# Designing a nanobody against an archaeal Roadblock/LAMTOR2 domain protein

The target was a Roadblock/LAMTOR2 domain-containing protein from Archaea.

Target sequence: MEATCMPRKKKTVQNLAAVTEPLTVETSTNDLRARLDEIKAYDSVIGYILRNSTSAAIDLKDPTKIIDYAILSSSALDASQKMSELFNLGDVKDIIVEGKDVKVLSLTVDENKISVFMEKNADCGKILKKLRVA

Starting nanobody, numbered sequentially along the chain: QVQLAESGGGLVQAGGSLRLSCAASGRTDSIKHLGWFRQAPGKERDFVAGILLDFGYPYYADSVKGRFTITRDNYKNTLYLQMDSLKPEDTAVYYCKGDILRGPYFEIYEVWGQGTLVTVSS

Every structure and binding outcome here came from computation rather than experiment.

## Trial 1: D54S and I108L

Together, D54S and I108L in the binder were expected to leave affinity for the target about intact. In CDR2, D54 had hydrogen-bonded to target R51 and S74, but also lay near the like charge of target D78. In CDR3, I108 had rested against target I71.

Serine removed the charge and leucine kept a hydrophobic side chain, but the complex could not be modelled reliably enough to show their contacts. The starting design was retained.

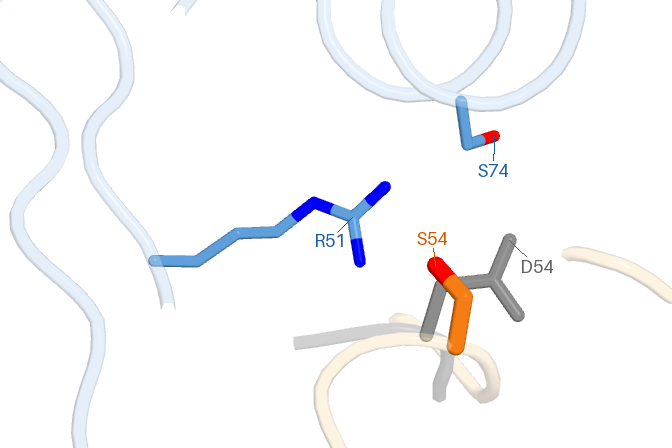
D54S beside target R51 and S74, with the old side chain gray, the new one orange and target residues blue. Dashes in these pictures mark polar contacts in a single prediction; only those that persist from model to model count as bonds in the text.

## Trial 2: I108K

Scoring I108K suggested better binding to the target. Where the binder's isoleucine had touched target I71, lysine formed a salt bridge with target D68, and the binder shifted its position. A long, positively charged side chain probably suited this spot because the target helix offered an acid beside its hydrophobic surface. I108K was carried forward.

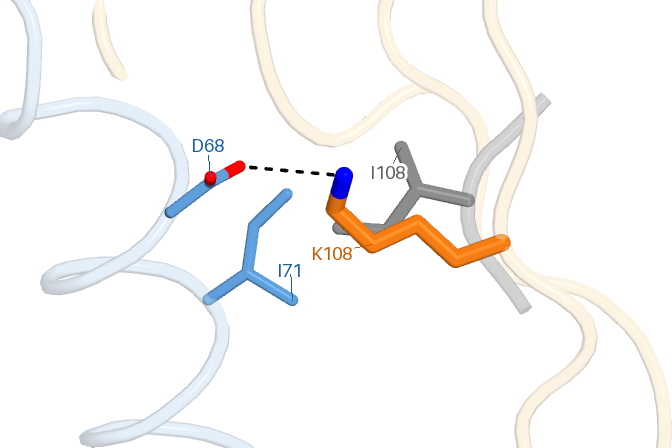
I108K with target D68 and I71.

## Trial 3: K32F

The bottom line on K32F was improved predicted binding. In the starting design, this CDR1 lysine had paired with target D78, but in the best design so far it only lay against target I71. Phenylalanine covered both A70 and I71 on that helix. The binder moved again, and its Y57 gained contact with target I66.

Without its charged partner, lysine was plausibly a poorer match for this nonpolar patch than a phenyl ring. K32F was kept.

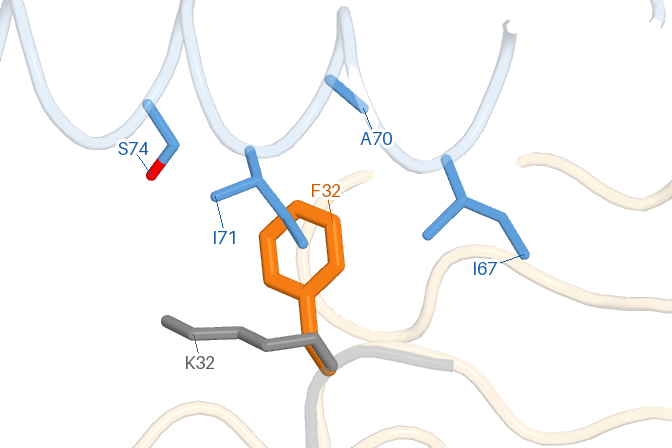
K32F near target I67, A70, I71 and S74, with the old binder laid onto the new pose.

## Trial 4: Y57L

Y57L in the binder was expected to lower affinity for the target sharply. The CDR2 tyrosine had spanned target A56 and I58 on a strand and I66 on a helix. No dependable placement emerged for the leucine variant.

Leucine is hydrophobic but lacks tyrosine's reach, flat ring and hydroxyl, so hydrophobicity alone seemed insufficient here. Y57 stayed.

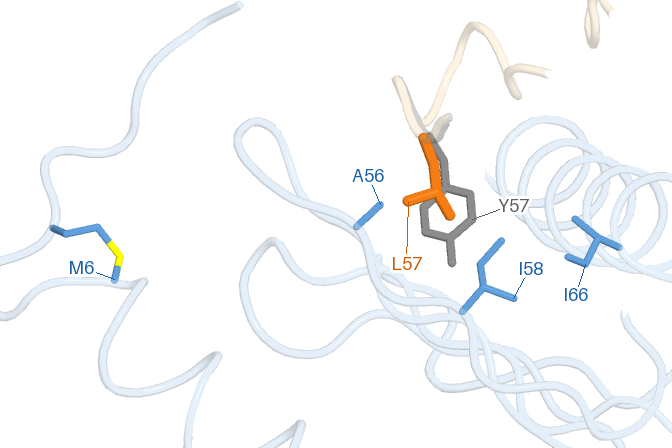
Y57L with target A56, I58 and I66.

## Trial 5: Y57P

Scoring Y57P suggested much poorer binding to the target. The mutation removed the same ring from target A56, I58 and I66, and again the binder's placement was uncertain. Proline was probably too compact to bridge those residues, and its constrained backbone may also have distorted CDR2. It was discarded.

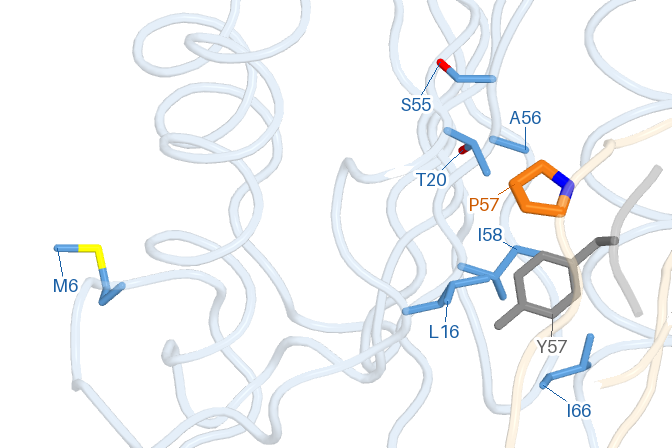
Y57P with surrounding target residues, including A56, I58 and I66.

## Trial 6: L52R and G56D

For L52R with G56D, the bottom line was far poorer predicted binding. In the binder's CDR2, L52 had nestled against target I66 and A70, while G56 had made no consistent contact. The new side chains could not be placed with confidence.

Arginine may have forced a charge onto a nonpolar surface, or aspartate may have strained a turn that needed glycine's flexibility. The trial could not separate these possibilities, and neither mutation was kept.

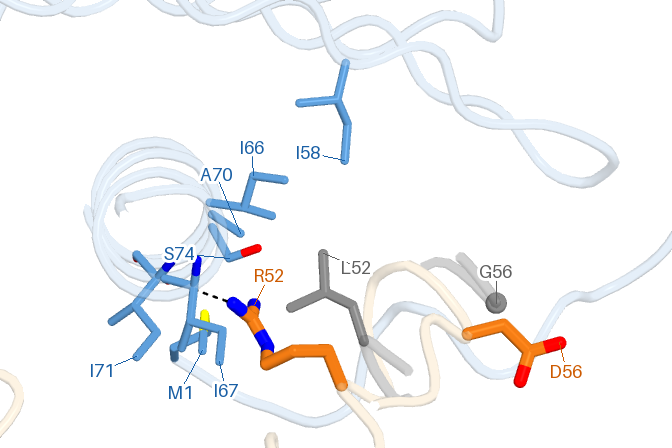
L52R and G56D with target residues including I58, I66, I67 and A70.

## Trial 7: F32Y

F32Y in the binder was expected to lower affinity for the target. Tyrosine preserved phenylalanine's contacts with target A70 and I71 and added a hydrogen bond to the backbone of A70. However, the binder shifted, and its Y57 lost contact with target I66.

An extra hydrogen bond need not be a net gain. The hydroxyl must shed water to form it, and here it may also have disturbed useful packing elsewhere. F32 was retained.

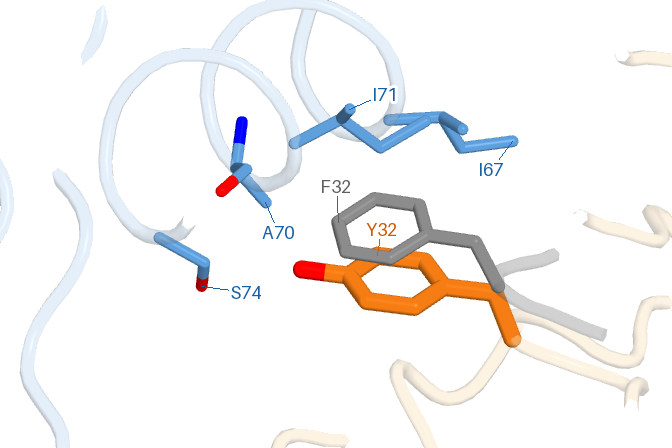
F32Y beside target I67, A70, I71 and S74.

## Trial 8: I51Y

Scoring I51Y suggested better binding to the target. Neither isoleucine nor tyrosine at this CDR2 position touched the target consistently, so the contacts did not explain the gain. An indirect effect on the shape of the loop was one possibility. I51Y joined I108K and K32F in the best design so far.

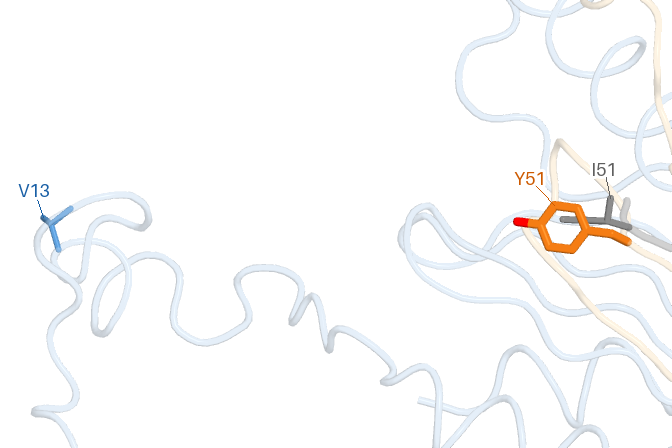
I51Y shown with target V13.

## Trial 9: F32V

The bottom line on F32V was essentially unaffected predicted binding. Valine still met target I71 but no longer reached A70, and binder L101 also lost its contact with I71.

An aromatic ring therefore seemed unnecessary at position 32. Taken with the lysine and tyrosine results, this suggested a preference for a wholly nonpolar side chain, with some freedom in size. As valine brought no advantage, F32 stayed.

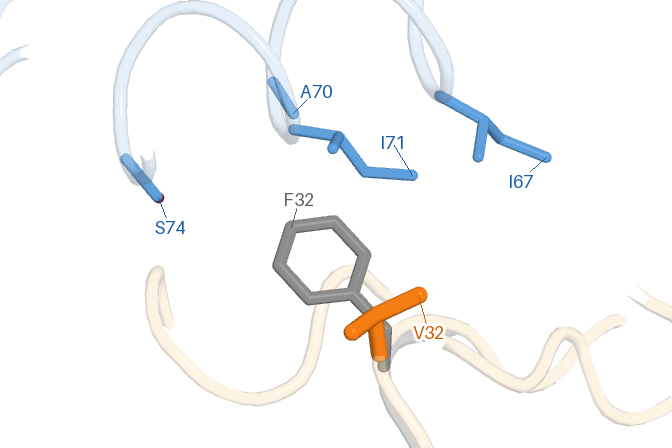
F32V with target I67, A70, I71 and S74.

## Trial 10: F55Q and F106N

F55Q and F106N in the binder were together expected to lower affinity greatly. In CDR2, F55 had sat among target I49, R51, I58 and A70. Glutamine kept the R51 contact and hydrogen-bonded to target S74 and the A70 backbone, but lost both isoleucines. In CDR3, position 106 only grazed target S75 before and after.

Elsewhere, binder L52 gained contact with target I67, and binder D54 gained a salt bridge and a backbone hydrogen bond with target R51. These additions apparently could not replace the lost hydrophobic packing, although a contribution from F106N could not be excluded. Both mutations were dropped.

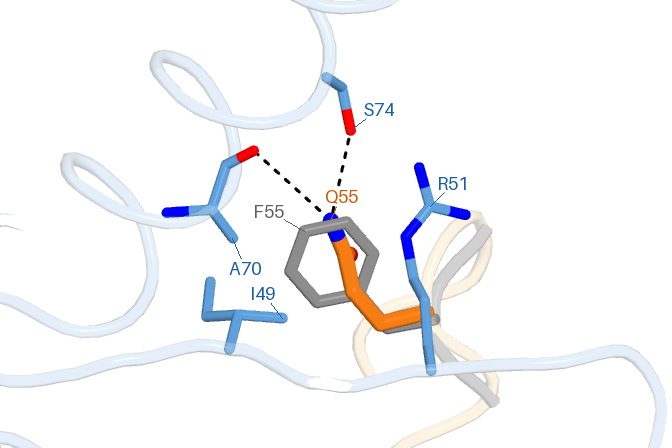
F55Q among target I49, R51, A70 and S74, with the old binder laid onto the new pose.

## Trial 11: F55E

Scoring F55E suggested far poorer binding to the target. Glutamate lay against target R51 without forming a salt bridge, and the contacts with target I49, I58 and A70 disappeared. Binder F32 also traded target A70 for I67.

This mutation isolated position 55. A nearby arginine can make an acid look attractive, but the rest of this site was hydrophobic and probably accommodated a charge poorly. F55 was retained.

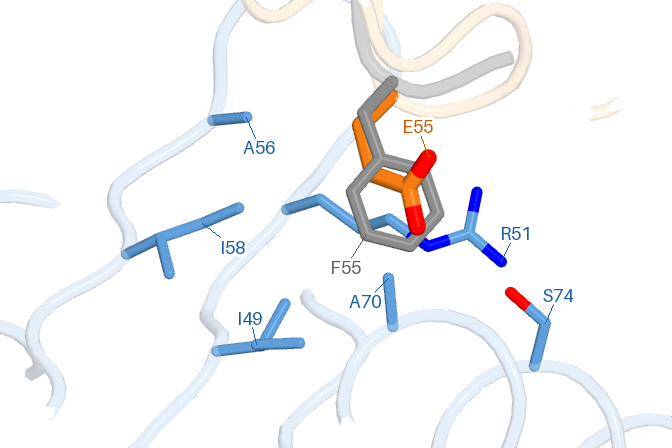
F55E with target residues including I49, R51, I58 and A70.

## Trial 12: Y59N and L101P

For Y59N with L101P, the bottom line was poorer predicted binding. Binder Y59 in CDR2 had leaned on target I66, and L101 in CDR3 on target I71. Their smaller replacements hardly reached those partners.

Reduced coverage of the helix's isoleucines was a likely cause, though the loss could not be assigned to either mutation alone. Neither was carried forward.

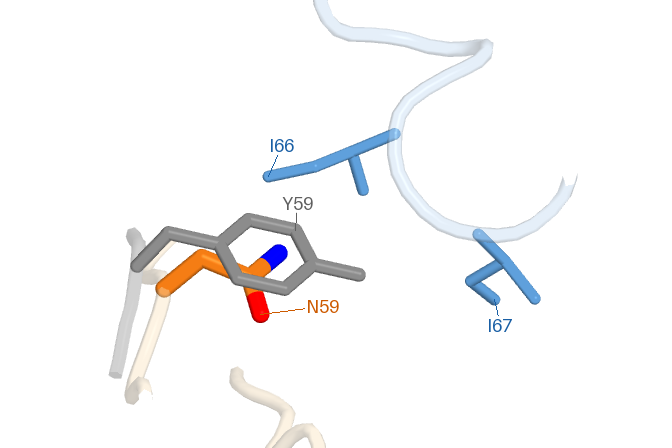
Y59N beside target I66 and I67.

## Trial 13: L53I and F106R

L53I and F106R in the binder were expected to raise affinity for the target. Position 53 in CDR2 made no lasting contact with either side chain. At position 106, phenylalanine had merely brushed target S75, whereas arginine hydrogen-bonded to S74 and S75 and formed a salt bridge with D78.

Arginine's charged, hydrogen-donating tip matched this polar stretch of the target helix. That offered a plausible explanation, but neither mutation was tested alone, so the gain belonged to the pair. Both were kept.

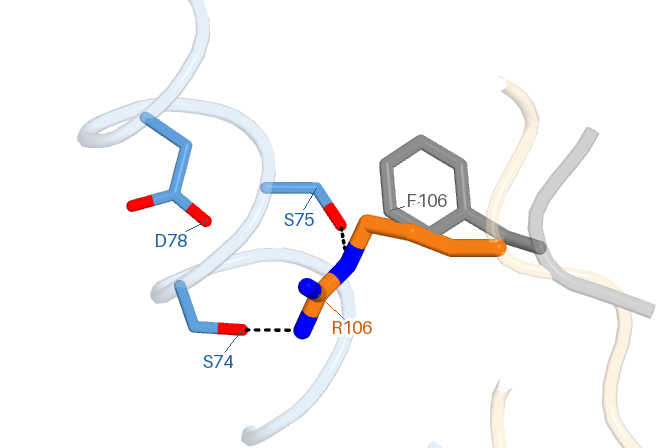
F106R with target S74, S75 and D78.

## Trial 14: Y57F and R106Y

Scoring Y57F with R106Y suggested poorer binding to the target. In the best design so far, binder Y57 lay across target A56, A57, I58 and I66 and hydrogen-bonded to the I58 backbone. Phenylalanine preserved the packing but lacked the hydrogen bond. Tyrosine at binder position 106 lost arginine's hydrogen bonds and salt bridge, and only skimmed target D78.

Polar interactions vanished at both sites, and either loss could have mattered. The pair was rejected.

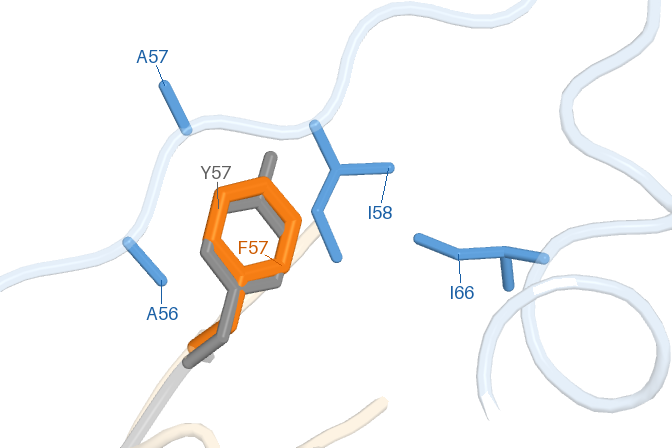
Y57F against target A56, A57, I58 and I66.

## Trial 15: Y57Q

The bottom line on Y57Q was much poorer predicted binding. Glutamine still touched target A56 and I58, but lost A57, I66 and the hydrogen bond to the I58 backbone.

Leucine, proline and glutamine had each brought a large predicted loss here, while the variant containing phenylalanine suffered less despite its second mutation. This pattern pointed to a need for an aromatic ring, and Y57 stayed.

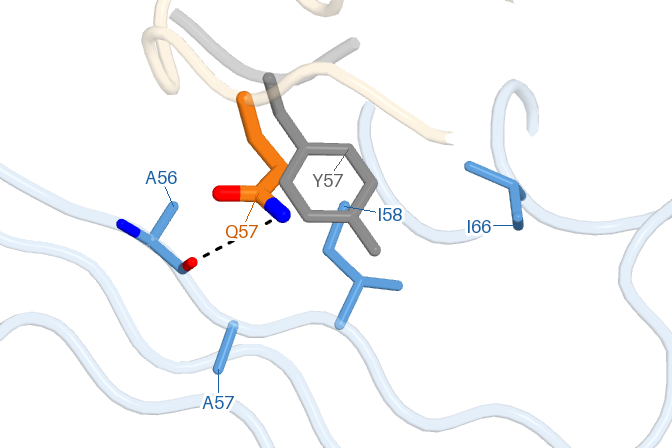
Y57Q with target A56, A57, I58 and I66.

## The final design

The best design overall carried K32F, I51Y, L53I, F106R and I108K. It was predicted to bind far better than the starting nanobody, and its interface was modelled with confidence.

Final sequence: QVQLAESGGGLVQAGGSLRLSCAASGRTDSIFHLGWFRQAPGKERDFVAGYLIDFGYPYYADSVKGRFTITRDNYKNTLYLQMDSLKPEDTAVYYCKGDILRGPYREKYEVWGQGTLVTVSS

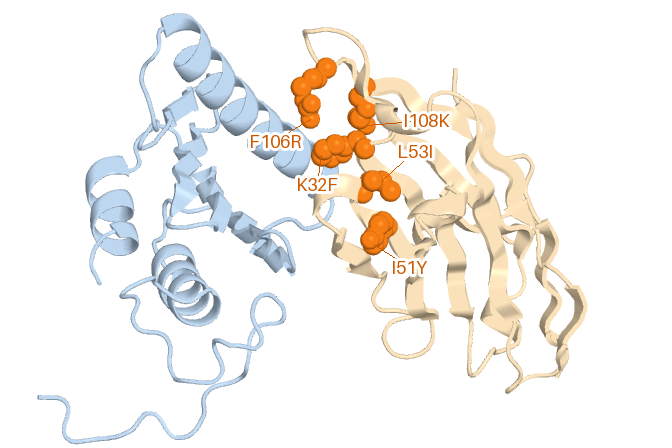
The final complex, with the target pale blue, the binder pale orange and side chains that differ from the start as orange spheres.

## What this target wanted from a binder

The predictions favored a hydrophobic core built mainly from CDR2. Binder F55 and Y57 laid aromatic rings between the target's strands and helix, with Y57 also bonding to the target backbone. Binder L52, Y59, H33 and L101 covered target I66, I67, A70 and I71, alongside a nonpolar residue at position 32, where phenylalanine and valine served about equally.

Beside that core, the predictions favored positive charge near the target's acids. Binder R106, introduced with L53I, engaged target S74, S75 and D78. Binder K108 paired with target D68 when introduced, although that salt bridge was not among the final contacts. Binder Y51 was favored without any steady contact.

The changes to avoid, by these predictions, were polar or acidic replacements for F55, nonaromatic residues at 57 and tyrosine at 32, along with the pairs that added charge at 52 and 56, shortened 59 and 101, or removed polar bonds at 57 and 106. New hydrogen bonds were not favored when they came at the expense of hydrophobic packing in the core.